# Tuning a nanobody against Portibacter phosphoglycerate mutase

The starting design is a 123-residue nanobody (VHH) modelled on phosphoglycerate mutase from Portibacter.

Target sequence: MKKIIFIRHAKSSWNSGVSRDIDRPLNARGKNDAPVMAKVLKNYFHKIDGIIKSPSKRTTETSTYFQETFNLNNDVVLTEEQLYHGSVDNLMDAIQGLPEDWESVMLFAHNPGMTYLAEYLGMTEIVNVPTCGMLIAESSTDDWAMVNNKNTKILAFEYPKKYSN

Starting nanobody: QVQLVESGGGLVQAGGSLRLSCAASGRTYRTIIVGWFRQAPGKERESVAAIAIIAGYTHYADSVKGRFTISRDNSKNTVYLQMNSLKPEDTAVYYCAAGPDDDRIEMKHFKYWGQGTQVTVSS

A model of the two together, with the target as the first chain:
């Protein structure tokens, strides 16, 4: 069994003042949501083996809160260019290339690919994966290279609004 | 396939107000960002405002901030642009646009476009 937590980065303002999209940082809302959602994930898992993330600043800042919460060393944090605004195919390809001694991973990426991934994995009622939304999935295969939509399903969908007010 | 229909354009005196509507129909389940754009004669099309129709976040161009308000009525699949304190430089064809990418709001990320509605502000 392989465990995959697909995570859309936390909130970053569209008007952040940086010249390149890849450099947009988290805003105050995102910095509040990320540690909350990392604690929520701690209720599902005591241990996560690694992180794979888009190179963007907003995914990097988001993943740092989760990395700290799960006490992960930098040695198990992978950066994959294809996750930067990646398609469903790019997200699945990144999963299929993971180290075989990993059994669980947090993947940090972007919309609309994240929302399309939810549909690809059979959750057609999810209209939108919000910022810092988490798709908690399980694959029945023991081989990352064999992970696909036929052997992988979403077990839970978590997002900041469930825990705010 | 999504169809967008703008309405509410017209002629107005400077200092006046107009409300534009953008009604969406067709397969709208993947259209989670809506924007207003405008094009004055001889100029490039430019962003005016955007709204994430599920999350409710909004964005405004600096030239319209404080004067224009974007809003939504999801029960009617309609987005509005309330334009107050209109100036002659607001004269343009206004376009509604929609797409699936609520992470990036640049024009190239909007998949569906309306035909436009003329707004003319006289001095």
């Amino acid at each position: 069994m392989k465990k995959i937590i697909f995570i859309r980065h936390a909130k970053s303002s569209w008007n952040s003042g940086v010249s390149r999209d890849i450099d947009r940082p988290l805003n105050a809302r995102g910095k509040n949501d990320a540690p909350v959602m990392a604690k929520v994930l701690k209720n599902y898992f005591h241990k996560i083996d690694g992180i794979i993330k888009s190179p963007s600043k907003r995914t990097t800042e988001t993943s740092t809160y989760f990395q700290e919460t799960f006490n992960l060393n930098n040695d198990v944090v992978l950066t994959e260019e294809q996750l930067y605004h990646g398609s469903v195919d790019n997200l699945m390809d990144a999963i299929q290339g993971l180290p075989e001694d990993w059994e669980s991973v947090m993947l940090f990426a972007h919309n609309p690919g994240m929302t399309y991934l939810a549909e690809y994995l059979g959750m057609t009622e999810i209209v939108n994966v919000p910022t810092c939304g988490m798709l908690i999935a399980e694959s029945s295969t023991d081989d990352w290279a064999m992970v696909n939509n036929k052997n992988t399903k979403i077990l839970a969908f978590e997002y900041p609004k469930k825990y705010s007010n | 396939q999504v169809q967008l229909v703008e309405s509410g354009g017209g002629l107005v005196q400077a200092g006046g107000s107009l409300r534009l509507s953008c009604a969406a129909s067709g397969r709208t389940y993947r259209t989670i960002i809506v924007g207003w754009f405008r094009q004055a004669p001889g100029k490039e099309r430019e962003s005016v405002a955007a709204i994430a129709i599920i999350a409710g976040y909004t964005h405004y161009a600096d030239s319209v901030k404080g004067r224009f308000t974007i809003s939504r009525d999801n029960s009617k699949n309609t987005v509005y642009l309330q334009m107050n304190s209109l100036k002659p430089e607001d004269t343009a064809v206004y376009y509604c646009a929609a797409g699936p990418d609520d992470d990036r709001i640049e024009m190239k990320h909007f998949k569906y476009w309306g035909q436009g509605t003329q707004v003319t502000v006289s001095s």

Numbering is sequential along each chain, not by an antibody scheme. CDR3 reaches into a basic patch, where D102 pairs with target R8 and D103 with target R8, R24 and R58. Binder I33, A52, Y57, H59 and I105 surround target W14, while R30 in CDR1 meets target Y116 and E119.

All structures and binding effects here are computed, with outcomes reflecting how a model judges each predicted interface. Every design is made from the running best and compared with it.

## 1. I32A/D101N

With I32A/D101N, predicted affinity is much lower. I32 grazed target N111, V127 and N128, and D101 rested on target P112. The variant has no reliable pose, so the loss of bulk cannot be separated from the loss of charge.

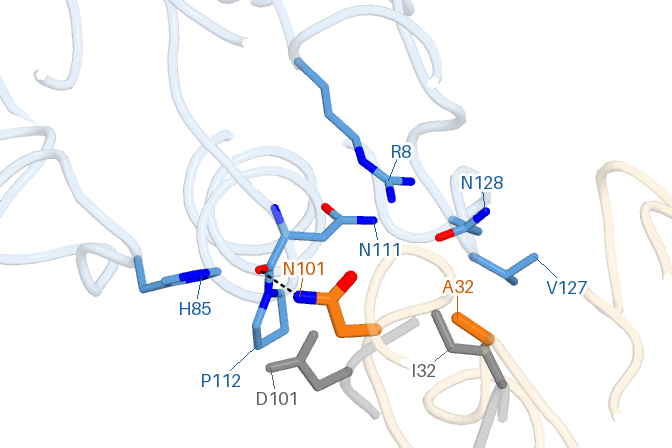
I32A/D101N near target R8, N111, P112 and N128, with old side chains gray, new ones orange and target residues blue. Dashes in these pictures mark polar contacts in a single prediction; a bond that most other predictions lack is treated as absent in the text.

## 2. T58Y/D102V

T58Y/D102V is expected to be a weaker binder. Valine cannot reproduce D102's salt bridge to target R8, and the nanobody docks differently, with V102 against target N43, Y44, F45 and H46. T58 only brushed target W14, and Y58 finds no consistent partner. Losing the carboxylate is a plausible cause.

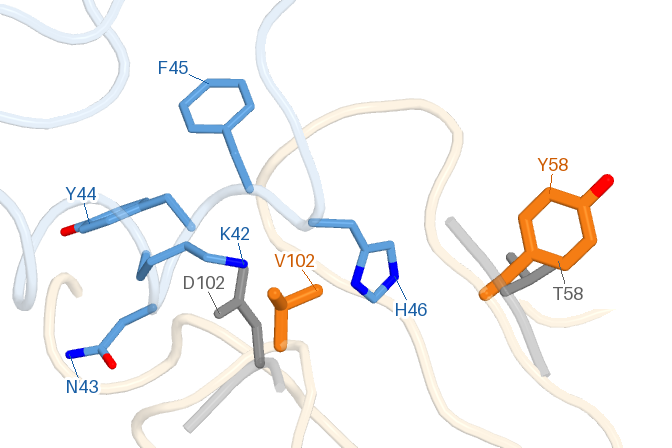
T58Y/D102V near target N43 through H46, with the old binder overlaid on the new pose.

## 3. Y57I/D103E

Y57I/D103E lowers predicted affinity. I57 keeps the tyrosine's packing on target K11 and W14. The longer E103 still pairs with target R8 and R58 and reaches H110 and N111, but loses the salt bridge to target R24. Neighboring D102 loses its hydrogen bonds to target W14 and N111, suggesting that the extra methylene disturbs the loop.

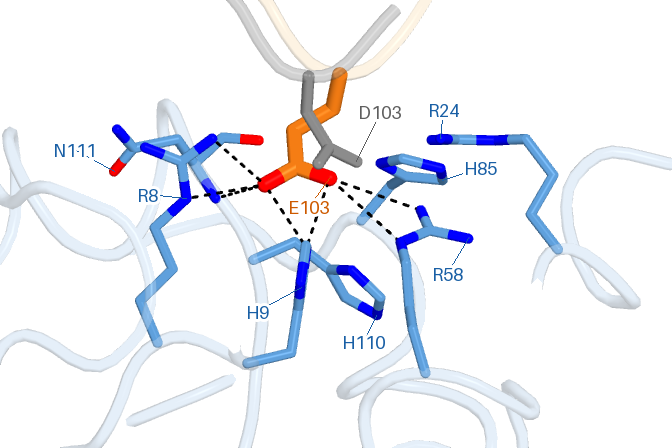
D103E among target R8, H9, R24, R58 and N111.

## 4. R30Y

Predicted affinity is higher with R30Y, which becomes the running best. The tyrosine gives up the salt bridge to target E119 and only skims Y116. However, binder Y29 now packs against target Y116 and V127, and I32 against target N128. The benefit may come from CDR1 settling differently, despite lost contacts elsewhere, including D103's salt bridge to target R8.

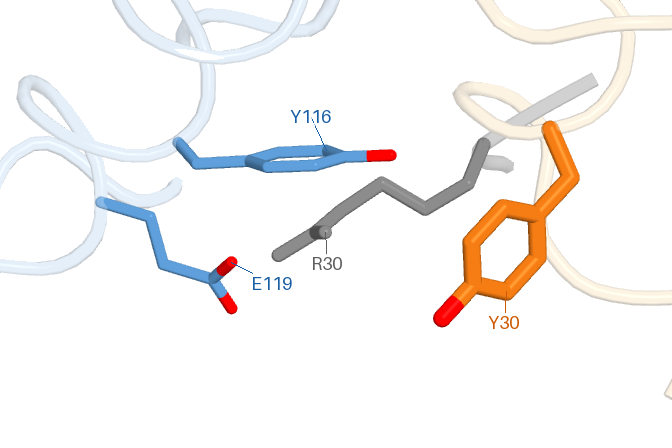
R30Y beside target Y116 and E119.

## 5. D103W

D103W is expected to bind far more weakly. The aspartate hydrogen-bonded to target H9 and paired with target R24 and R58. A large, neutral indole probably suits neither the space nor the charge here, and no convincing pose emerges.

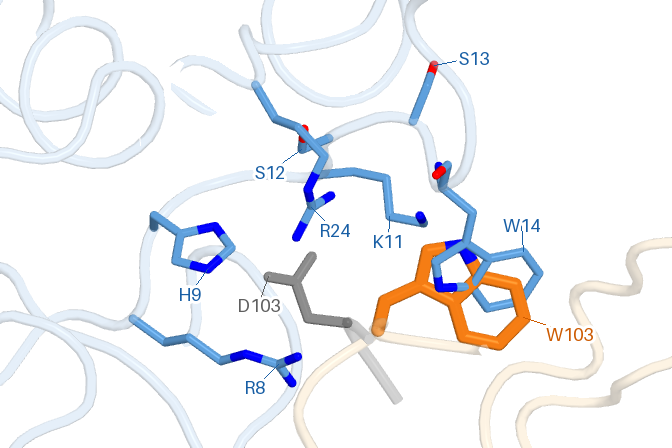
D103W overlaid on the earlier pose, near target R8, H9, W14 and R24.

## 6. P100L

For P100L, predicted affinity is lower. Leucine still sits against target P112, but binder D101 loses that contact and Y29 leaves target Y116. Proline's constrained backbone may help position the loop.

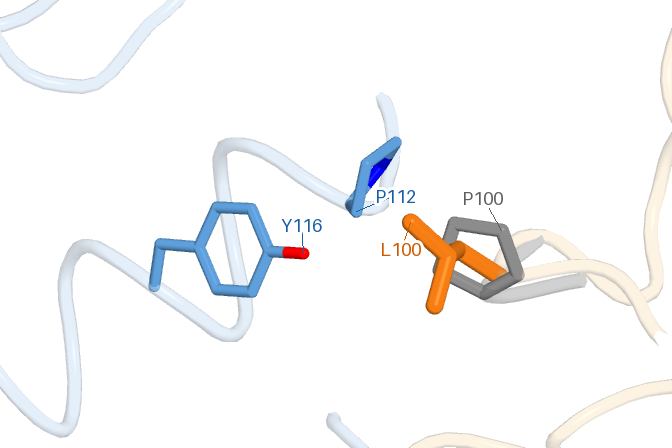
P100L beside target P112 and Y116.

## 7. I32L/R104N

I32L/R104N makes for a much weaker predicted binder. I32 lay against target N128, and R104 against target H85. Leucine moves a branch point and asparagine removes length and charge, but with no dependable pose, either could be responsible.

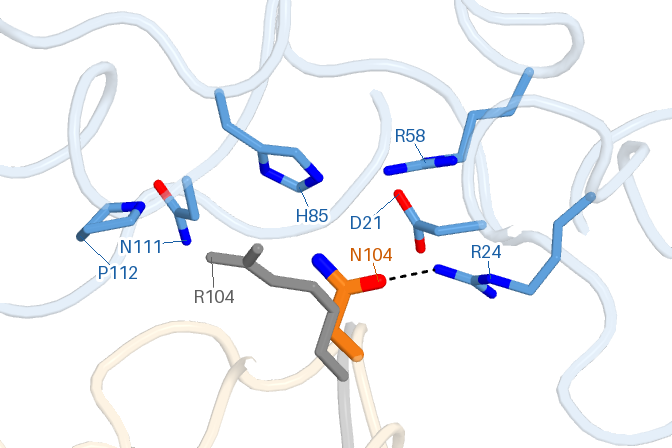
R104N near target D21, R24, R58 and H85.

## 8. D103W/R104K

Predicted affinity drops sharply with D103W/R104K, and the pose is uncertain. Lysine keeps the charge of R104, which packed on target H85, while tryptophan again removes the partner for target R24 and R58. D103W alone had a similar effect, so this says little about lysine.

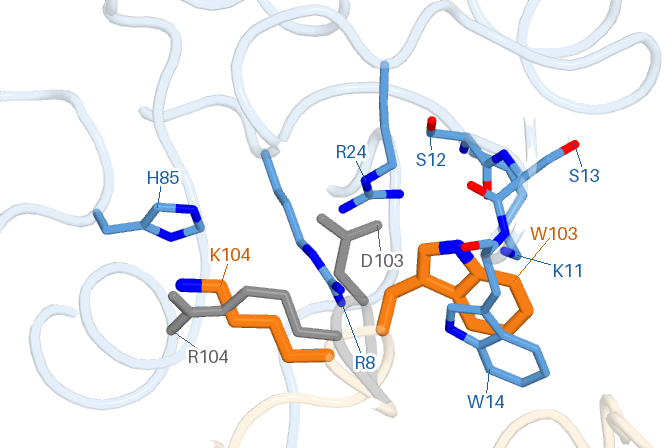
D103W/R104K overlaid on the earlier pose, near target R8, R24 and H85.

## 9. T28K/Y29R

T28K/Y29R is expected to be a stronger binder and is carried forward alongside R30Y. Binder R29 keeps the tyrosine's packing on target Y116 and E119, and turns a hydrogen bond to E119 into a salt bridge. It leaves target V127 but hydrogen-bonds to the backbone of target T124 and I126, a good use of arginine's reach and donor groups.

K28 has less contact with target V127 than threonine did, while Y30 now packs against target Y116. The arginine looks like the main contributor, though neither substitution is tested alone.

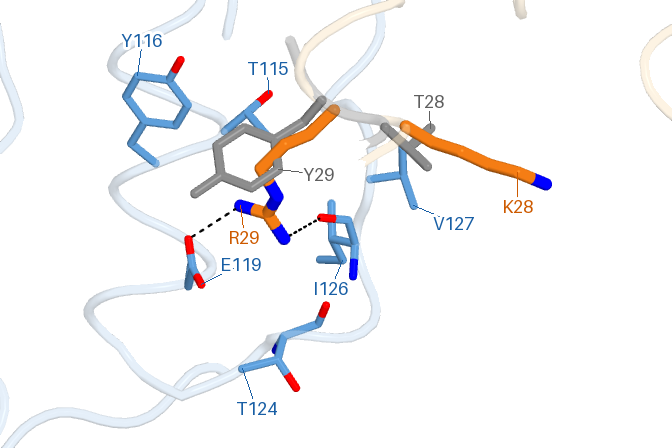
T28K/Y29R near target Y116, E119, T124, I126 and V127.

## 10. I54P/D103N

I54P/D103N gives far lower predicted affinity and no trustworthy pose. Asparagine matches aspartate's size but cannot form its salt bridges to target R24 and R58. Proline, replacing an isoleucine that touched target N128, could also distort CDR2.

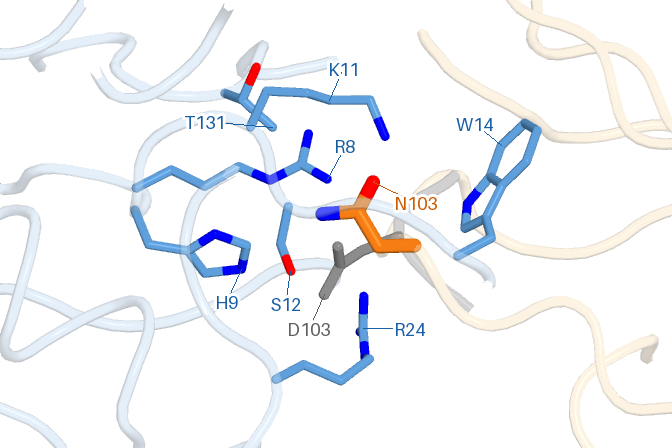
D103N overlaid on the earlier pose, near target R8, H9 and R24.

## 11. I105F

With I105F, expected binding is weaker. Phenylalanine still packs against target W14, but binder A52 and Y57 no longer do. The larger ring may disrupt the shared fit around the tryptophan.

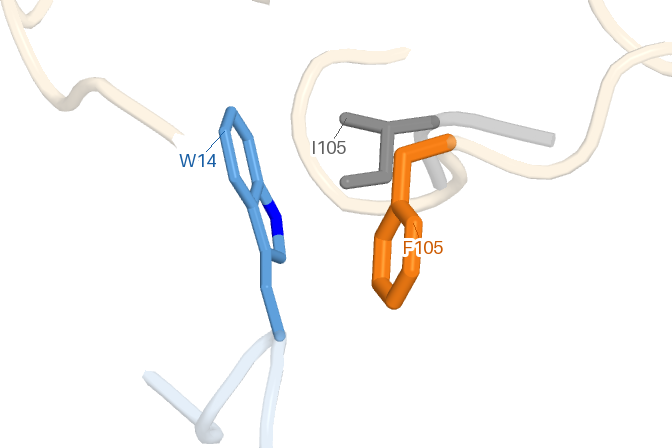
I105F beside target W14.

## 12. R29L/I33M

R29L/I33M is expected to be a far weaker binder. Leucine cannot supply the arginine's polar bonds to target E119, T124 and I126, and flexible methionine replaces a branched side chain against target W14. The pose is unresolved, leaving either explanation open.

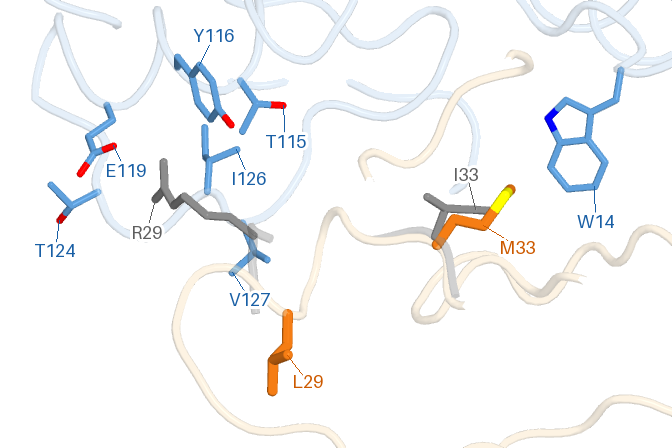
R29L/I33M overlaid on the earlier pose, near target W14, Y116 and E119.

## 13. R29E/Y57G

R29E/Y57G leaves predicted affinity about the same, and the running best stays. E29 loses the arginine's bonds and puts a like charge near target E119. G57 retains only a glancing contact with target W14, whereas tyrosine packed on target K11 and W14 and hydrogen-bonded to the target's own R29.

The contacts do not explain this tolerance. It suggests that binder R29 is dispensable, and casts more suspicion on I33M in design 12.

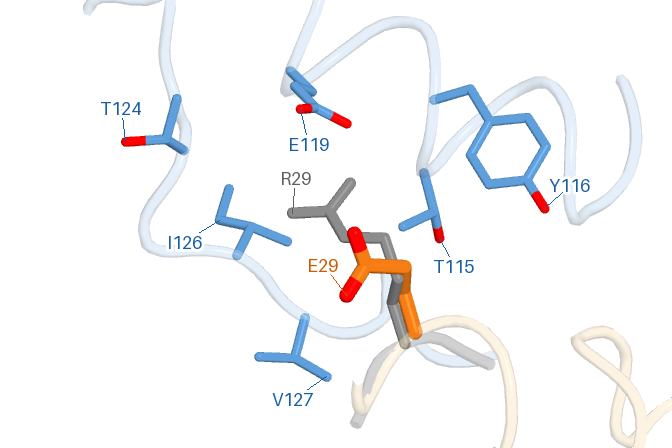
R29E near target Y116, E119, T124 and I126.

## 14. A52Y/D101L

Under A52Y/D101L, predicted affinity is much lower, with no credible pose. Tyrosine may crowd target W14, which alanine fitted against. Leucine removes the salt bridge to target R8 that D101 makes in the running best. Either could account for the drop.

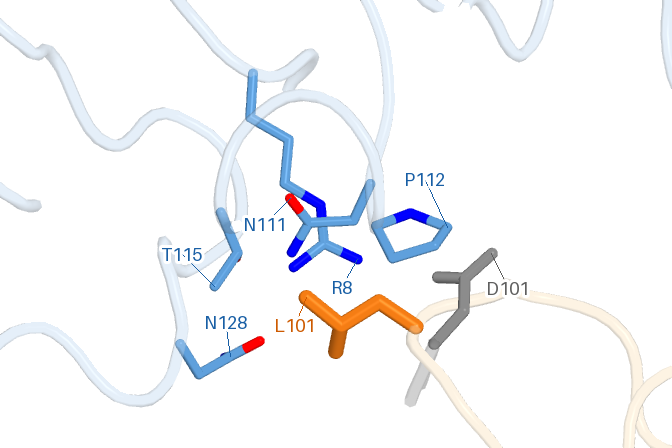
D101L overlaid on the earlier pose, near target R8, N111 and P112.

## 15. D101Q

D101Q is expected to be a much weaker binder, and its placement is uncertain. Aspartate paired with target R8 while fitting against target N111 and P112. Glutamine is longer and neutral. Since the asparagine and leucine designs also fared poorly, charge is the likely common factor.

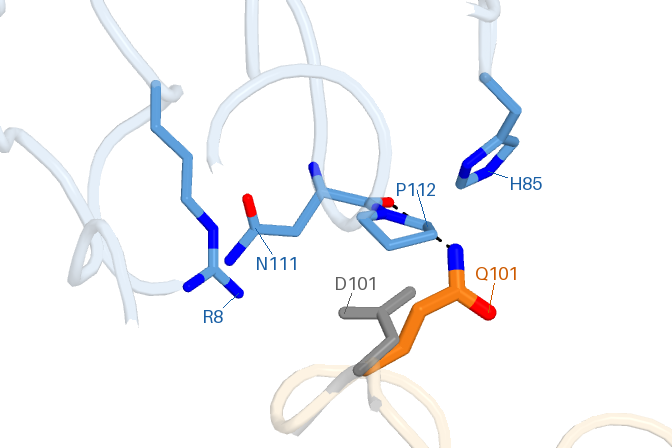
D101Q near target R8, N111 and P112.

## 16. Y57D

Predicted affinity is essentially unchanged by Y57D, which is not kept. Aspartate still touches target W14 and forms a salt bridge with target K11. That may offset losing the ring's packing and its hydrogen bond to target R29, or this position may simply matter little.

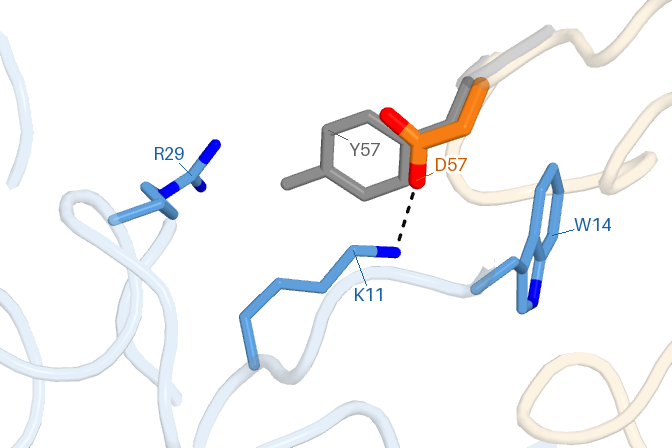
Y57D near target K11, W14 and R29.

## 17. D102T

D102T sharply lowers predicted affinity and leaves no well-defined pose. D102 paired with target R8 and made a backbone hydrogen bond to target W14. Threonine, like valine in design 2, is neutral and beta-branched, so lost charge or altered loop shape could explain both results.

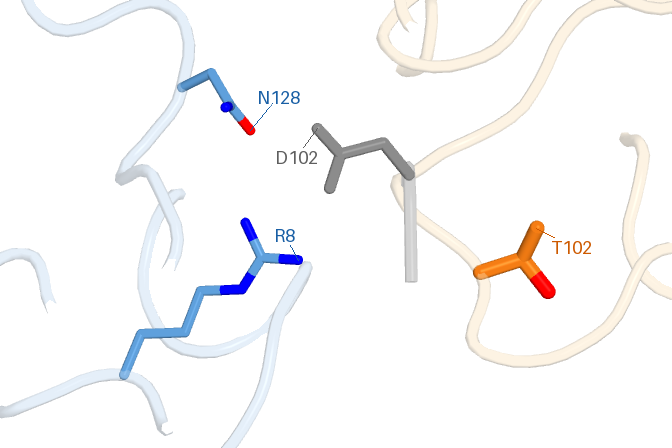
D102T overlaid on the earlier pose, near target R8 and N128.

## What this target wants from a binder

The best design overall is design 9, carrying T28K/Y29R/R30Y. Its modelled interface is confident, and its predicted affinity is far higher than the starting design's.

Final nanobody: QVQLVESGGGLVQAGGSLRLSCAASGRKRYTIIVGWFRQAPGKERESVAAIAIIAGYTHYADSVKGRFTISRDNSKNTVYLQMNSLKPEDTAVYYCAAGPDDDRIEMKHFKYWGQGTQVTVSS

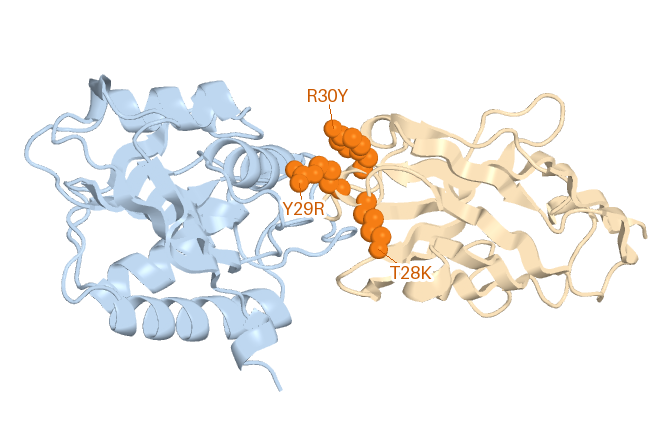
The final complex, with the target pale blue, the binder pale orange and side chains that differ from the start as orange spheres.

Above all, the predictions favor short acidic side chains in CDR3: D101 and D102 for target R8, and D103 for target R24, R58 and H9. Every design that changes one of these has lower predicted affinity, and each position has a single substitution supporting that. Binder P100 against target P112 is also worth keeping.

Around target W14, they favor compact hydrophobic residues. The evidence is direct for I105, while I33 and A52 are changed only in pairs, as are I32, I54 and R104 elsewhere. Position 57 appears permissive.

The gains come from CDR1, facing target Y116 and E119. Tyrosine at 30 is preferred to arginine, and K28 with R29 helps as a pair, although design 13 shows no strict need for the positive charge at 29. In the final model, binder R27 also pairs with target E119.

On these predictions, avoid neutralizing or enlarging the CDR3 aspartates, swapping P100 for leucine, or adding bulk beside target W14.